Adenosylcobinamide kinase is a bacterial enzyme of coenzyme B12 biosynthesis. The site examined here consisted mainly of loops, flanked by charged residues on helices and strands.

The target sequence was: MKLIIGGAYNGKLNYVKETLRVVDEDICYIQDTLDLSKSVLYGIHHFIYHNALNGISSLPFFEEHLDDLKTKVIVCDEISSGIVPLKKEERFYREEVGRILQFLSRESNSIIRIFCGIEVVLKDE

The starting design was a three-helix minibinder of 65 residues: SNYYLNKLKDLLIQIDEKVSKSPYFSEEQRQNFRREAKEAFEIFKKMTEEERKENAKKLIKILNQ

Structure prediction before any mutation:
């Protein structure tokens, strides 16, 4: 499993398309739900956010589907903790992203952080 | 020479303006980009001009995204 993290407008999609050479047909552009038939899951934080607004933890989903996820490229926004706490649902969302990224980081053999076009290898097994 | 360092700075400013004007970004996302852009610029200062040139190509792609 390859995990790609970074903030919005930092070049994560360009990295997937140009460095990993993934075509659009293989990418799930996540809005609310995941398509596990795709090799790239782009924007899992949107799935987490959608569930968080409904009071639903997303961590069990990633734990349950780990075998399907192990062959994939997973792309997630990095959520900063340096901002004053907002609404309860938004705090829950941040905590969920943190827990899920921690889980996925343990299960990934490759982790890359993208920020402003810079590729930083955090893990390469 | 700092030609590409100055070009990288200008590109980061242009991306920041695009992020700041977008109705689809939260204030948290705007502040996160600004923090990351400052971090990235400190890394660019440590790069060679050739490395800076390659990174400028990447920022141009981000800006046109």
């Amino acid at each position: 499993m390859k995990l790609i993290i970074g903030g919005a407008y930092n070049g994560k999609l360009n990295y997937v398309k140009e460095t990993l050479r993934v075509v659009d047909e293989d990418i799930c552009y996540i809005q609310d739900t995941l398509d596990l038939s795709k090799s790239v899951l782009y924007g899992i934080h949107h799935f987490i956010y959608h569930n968080a607004l409904n009071g639903i933890s997303s961590l069990p989903f990633f734990e349950e589907h780990l075998d399907d996820l192990k062959t994939k490229v997973i792309v997630c926004d990095e959520i900063s903790s340096g901002i004053v706490p907002l609404k309860k649902e938004e705090r829950f969302y941040r905590e969920e992203v943190g827990r899920i990224l921690q889980f996925l980081s343990r299960e990934s053999n490759s982790i890359i952080r993208i920020f402003c076009g810079i590729e930083v290898v955090l893990k390469d097994e | 020479s700092n030609y590409y360092l100055n070009k990288l700075k200008d590109l980061l400013i242009q991306i920041d303006e695009k992020v700041s004007k977008s109705p689809y970004f939260s204030e948290e996302q705007r502040q996160n980009f600004r923090r990351e852009a400052k971090e990235a610029f400190e890394i660019f200062k440590k790069m060679t001009e050739e490395e800076r040139k390659e990174n400028a190509k990447k920022l141009i792609k981000i800006l046109n995204q």

Its first helix lay against target Tyr9 and Cys116, its second covered target Phe115 and Ile118, and its third formed salt bridges with target Glu18 and Glu119. All structures and outcomes were predictions, unsupported by experimental affinity measurements. Each variant carried substitutions in the incumbent, the best binder so far, and was compared with it.

## Variant 1

L12F, F25W and A40L together decreased predicted affinity. Binder Leu12 had rested against target Cys116, Phe25 against target Ala8 and Tyr9, and Ala40 against target Phe115 and Cys116. The larger side chains may have crowded these surfaces, but the variant could not be placed reliably.

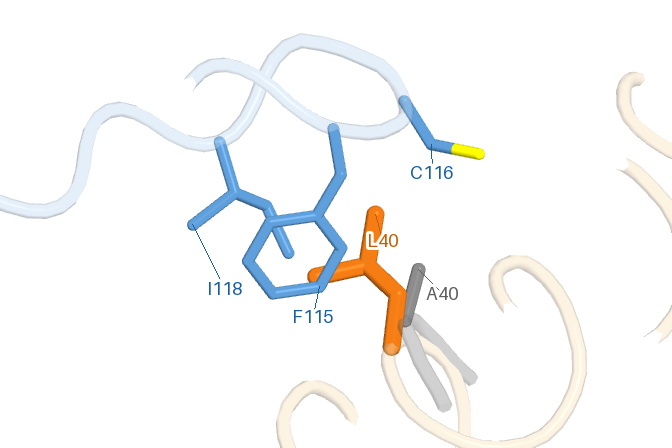
A40L beside target Phe115, Cys116 and Ile118, overlaid on the incumbent's pose, with the old side chain gray, the new orange and target residues blue. In every panel, a dashed line is a polar contact in that particular model; some don't hold up in repeat predictions, and the text doesn't count them.

## Variant 2

K18S with A40V was predicted to destabilize the complex. Serine shortened a helix 1 side chain that had touched target Tyr9, while valine added branching opposite target Phe115 and Cys116. No dependable binding geometry emerged, and the starting design was retained.

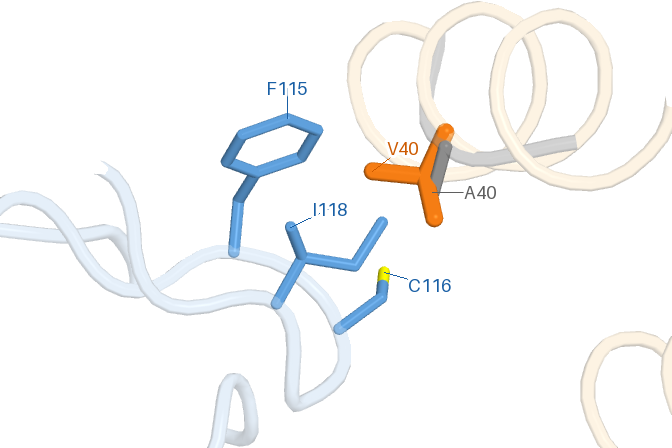
A40V, overlaid on the incumbent's pose, near target Phe115, Cys116 and Ile118.

## Variant 3

V19L and F44Y greatly increased predicted affinity, and both were carried forward. Binder Leu19 met target Tyr9, as valine had. In helix 2, Tyr44 preserved the packing against target Ile118 and added a hydrogen bond to the target Cys116 backbone, plausibly through the hydroxyl that phenylalanine lacks. Binder Lys18, Glu36 and Asn55 also gained hydrogen bonds, although neither substitution could be credited alone.

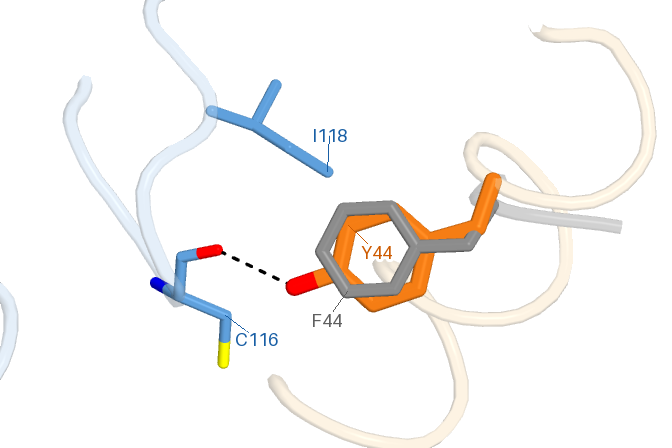
F44Y with target Cys116 and Ile118.

## Variant 4

The predicted effect of L19V with I43V was negative. The smaller valines kept their partners, target Tyr9 for position 19 and target Phe115 and Ile118 for position 43, so local contacts did not explain the decline. Elsewhere, binder Asn55 lost its hold on target Cys116 and Gly117.

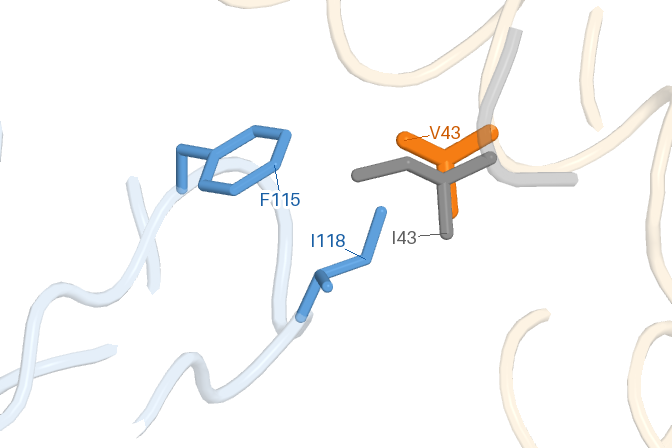
I43V beside target Phe115 and Ile118.

## Variant 5

With L12I and R35K, predicted affinity decreased sharply. In helix 1, isoleucine only grazed target Cys116, where leucine had packed, perhaps because it branches closer to the backbone. In helix 2, lysine did not reproduce the arginine's hydrogen bond to target Ser80, despite sharing its charge.

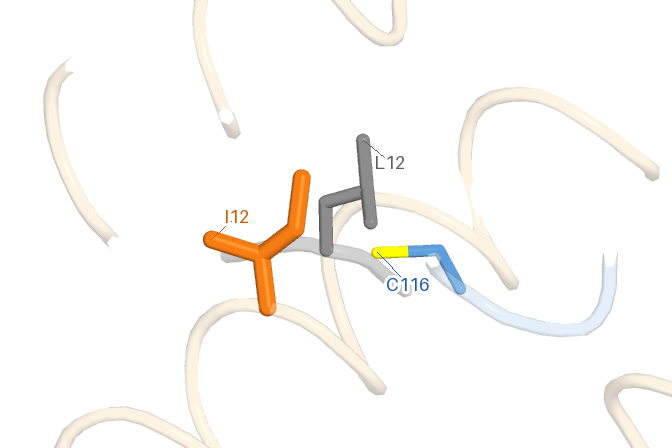
L12I next to target Cys116.

## Variant 6

E39M and L63N were predicted to destabilize the complex severely. Methionine in helix 2 still lay against target Phe115 but, being uncharged, gave up the salt bridge to target Arg113. Binder position 63 lost a marginal contact with target Tyr9, and hydrogen bonds from binder Lys18, Arg35 and Glu36 disappeared.

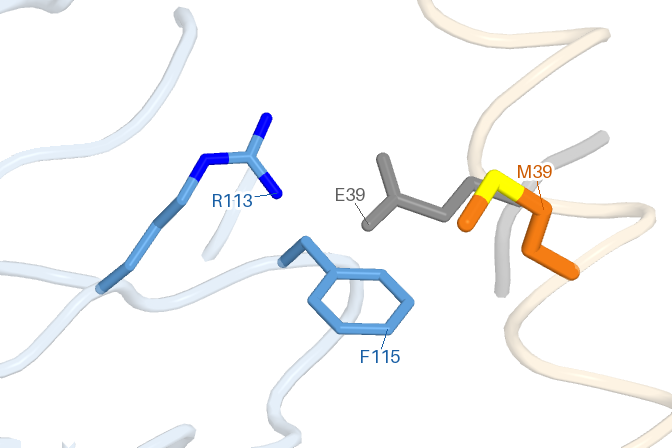
E39M with target Arg113 and Phe115.

## Variant 7

Combining Y4I, Q31E and R35K had a negative predicted effect. Binder positions 4 and 31 had no persistent target partner before or after. Lys35 again failed to bond with target Ser80, suggesting a role for arginine's guanidinium group, while binder Ile15 lost its packing against target Tyr9.

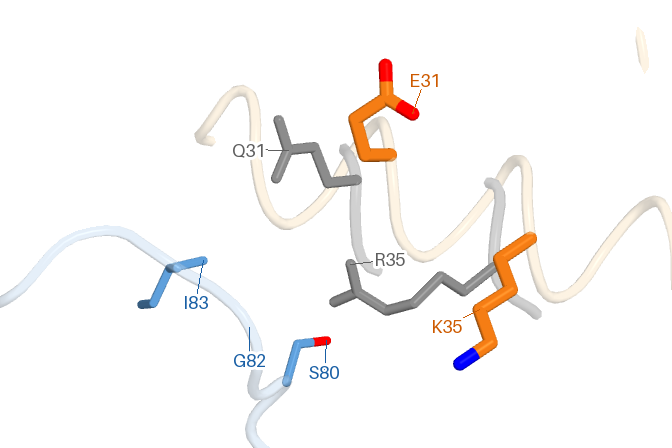
R35K and Q31E near target Ser80, Gly82 and Ile83.

## Variant 8

E36D and I43V, both in helix 2, were predicted to stabilize the complex, giving a new incumbent. Binder Asp36 kept the hydrogen bond to target Asn10 and the salt bridge to target Arg113. It lost a bond to the target Gly7 backbone but no longer lay close to target Glu78 in this model, possibly easing repulsion. Binder Val43 touched target Ile118 but no longer Phe115. Since I43V had also appeared in variant 4, E36D seemed the likelier contributor, though it was not isolated.

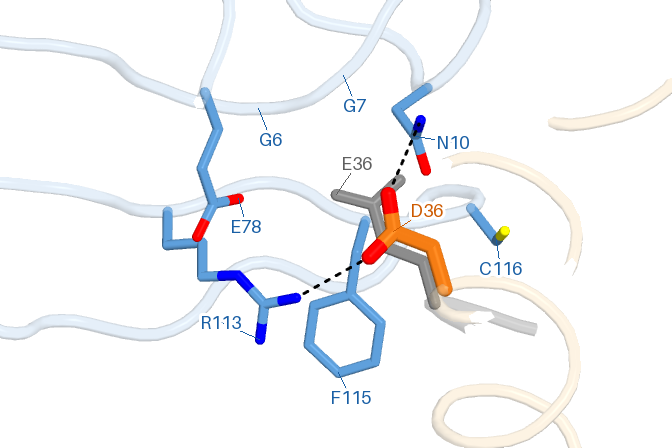
E36D among target Gly7, Asn10, Glu78, Arg113 and Phe115.

## Variant 9

I15L with E28Y lowered predicted affinity. Binder Leu15 maintained contact with target Tyr9, whereas Tyr28 in helix 2 exchanged a salt bridge with target Arg94 for packing against target Ile83. The nonpolar contact may not have repaid the lost charge pair.

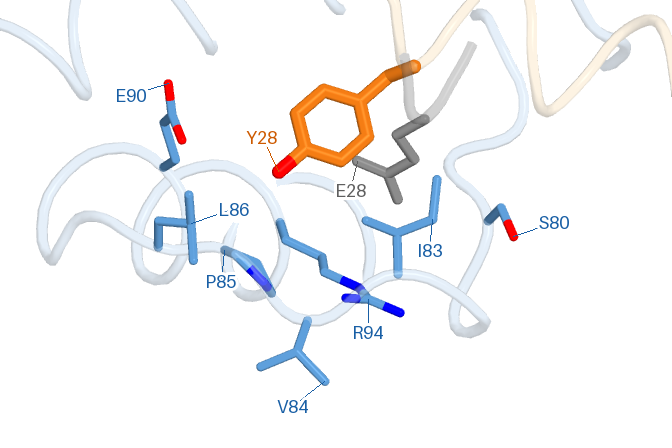
E28Y near target Ser80, Ile83 and Arg94.

## Variant 10

For L19V, S22D and F25L, the predicted effect was positive, and all three entered the incumbent. In the binder loop after helix 1, Ser22 had lacked a lasting partner, but Asp22 both touched and hydrogen-bonded to target Tyr9, whose hydroxyl suits a carboxylate. Binder Val19 and Leu25 stayed against that ring, although position 25 lost target Ala8. Binder Phe33 joined them as Lys18 withdrew, so the gain may have reflected collective repacking.

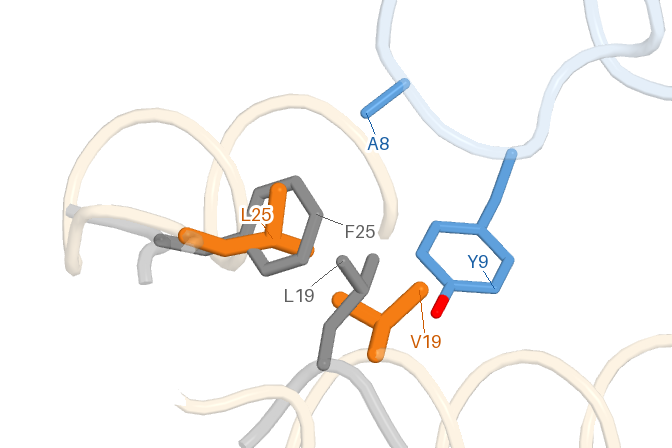
F25L and L19V beside target Ala8 and Tyr9.

## Variant 11

R35L and A40T produced a large decrease in predicted affinity. Leucine removed the arginine's light contacts with target Ser80 and Ser81. Threonine reached target Ile118 as well as Phe115 and Cys116, yet binder Asp36 and Asn55 lost contacts. Extra bulk at position 40 may have disturbed the surrounding fit.

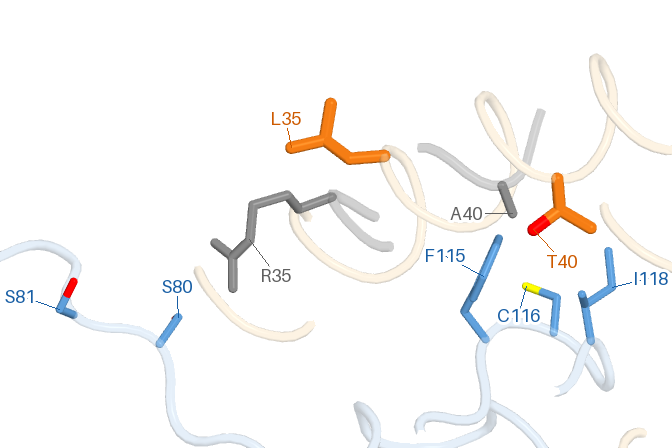
A40T and R35L with target Ser80, Ser81, Phe115, Cys116 and Ile118.

## Variant 12

F33L, E39K and K58L had a strongly negative predicted effect. Binder position 33 left target Tyr9 and Cys116 for Gly7. Binder Lys39 replaced the acidic partner of target Arg113 with a like charge, and Leu58 in helix 3 could not pair with target Glu119. Any of these losses could have contributed.

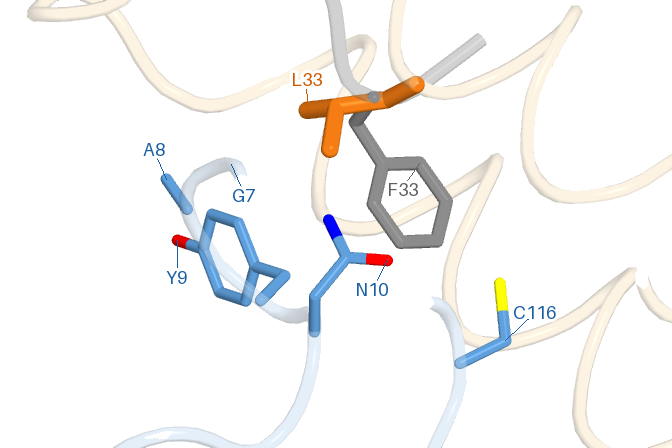
F33L near target Gly7, Tyr9 and Cys116.

## Variant 13

After D22N, A37L and K61I, predicted affinity fell steeply. Binder Asn22 retained the hydrogen bond to target Tyr9 without the packing, and position 37 still only brushed target Cys116. In helix 3, Ile61 leaned on target Asn14 in place of the salt bridge to target Glu18, probably a poor exchange on a polar surface.

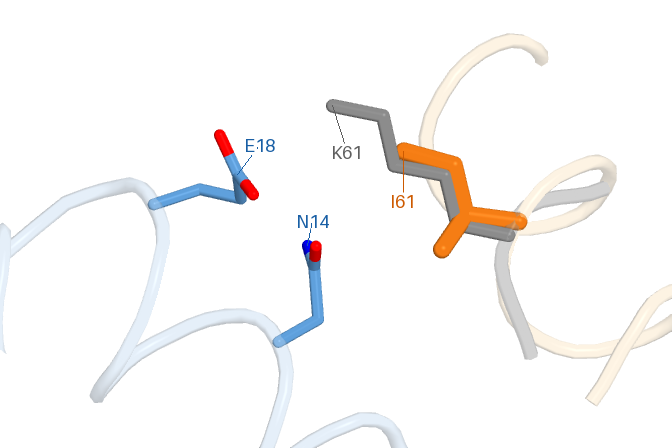
K61I with target Asn14 and Glu18.

## Variant 14

A37Y and I62L were predicted to destabilize the complex. Binder Tyr37 remained at the fringe of target Cys116, and Leu62 in helix 3 covered target Tyr9, Asn10 and Gly11, as isoleucine had. The contacts offered no clear explanation.

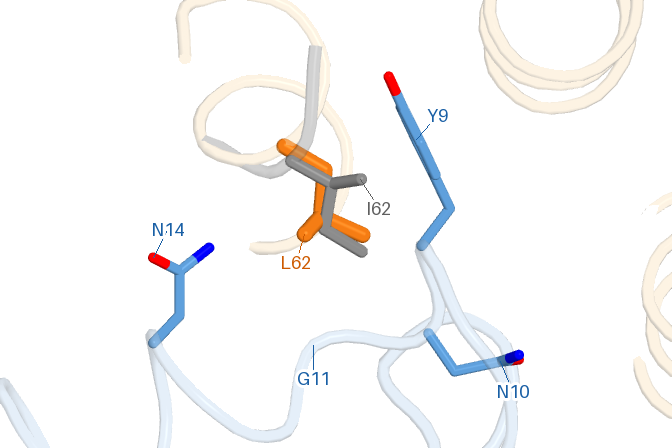
I62L beside target Tyr9, Asn10, Gly11 and Asn14.

## Variant 15

Pairing E28R with A40E greatly decreased predicted affinity. Binder Glu28 had engaged target Ser80 and Arg94, while binder Ala40 had fitted against target Phe115 and Cys116. Charge repulsion at the first site and a buried carboxylate at the second were plausible causes, but the variant's placement was too uncertain to tell.

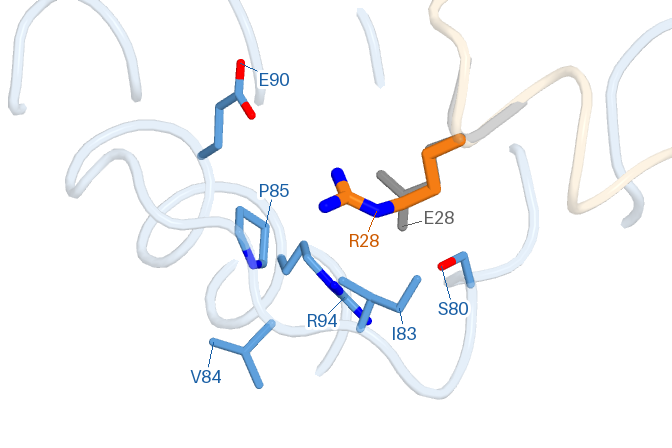
E28R, overlaid on the incumbent's pose, near target Ser80, Glu90 and Arg94.

## Variant 16

The predicted effect of E28D with L59H was negative. The shorter aspartate kept the salt bridge to target Arg94 but no longer reached target Ser80. In helix 3, His59 preserved leucine's contact with target Cys116 and hydrogen-bonded to its backbone, while binder Asn55 lost its own bond there, suggesting an exchange with little net benefit.

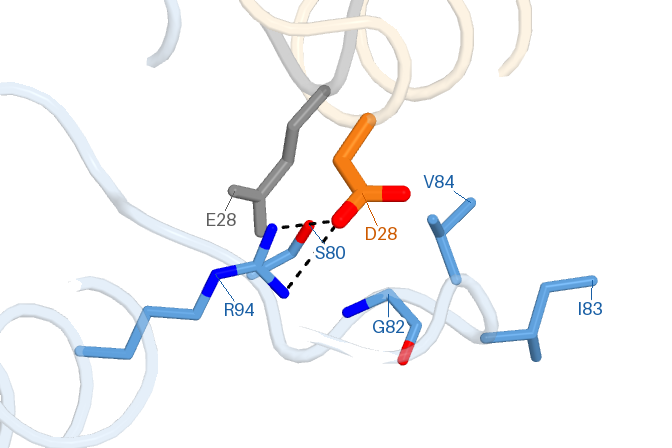
E28D with target Ser80 and Arg94.

## Variant 17

F33V, E39F and K58R were predicted to destabilize the complex substantially. Binder Val33 lost the aromatic ring's contacts with target Tyr9 and Cys116, and binder Phe39 forfeited the salt bridge to target Arg113. Binder Arg58 stayed paired with target Glu119 and added a hydrogen bond to the target Gly117 backbone, apparently too little to compensate.

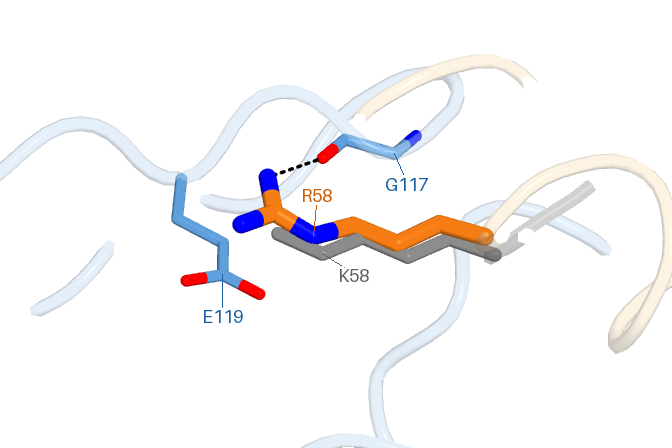
K58R beside target Gly117 and Glu119.

## The final design and the target's preferences

Variant 10 was the best design overall, with far higher predicted affinity than the start, from which it differed by S22D, F25L, E36D, I43V and F44Y.

Its sequence was: SNYYLNKLKDLLIQIDEKVSKDPYLSEEQRQNFRRDAKEAFEVYKKMTEEERKENAKKLIKILNQ

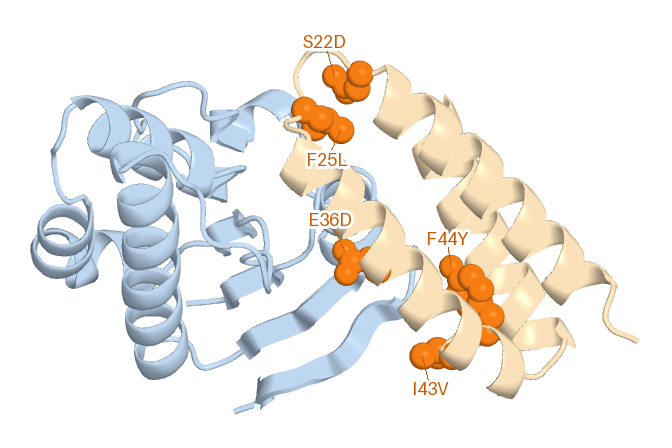
The final complex, with the target pale blue, the binder pale orange and side chains that differ from the start as orange spheres.

The predictions favored nonpolar cover for two target patches. Binder Ile15, Val19, Leu25, Phe33 and Ile62 surrounded target Tyr9, with binder Asp22 supplying a hydrogen bond. Binder Leu12, Phe33, Ala40, Val43 and Leu59 covered the target segment from Phe115 to Ile118, where binder Tyr44 and Asn55 bonded to the backbone.

Around these patches, the predictions favored complementary charges: binder Glu28 for target Arg94, binder Asp36 and Glu39 for target Arg113, and binder Lys58 and Lys61 for target Glu119 and Glu18, respectively. Binder Asp36 lay near target Glu78 in the final model, so some repulsion may have remained.

Because substitutions were always combined, individual preferences remained inferences. The predictions nevertheless argued against enlarging binder Ala40 or Ala37, replacing binder Leu12, Phe33 or Arg35, and giving up salt bridges for nonpolar contacts.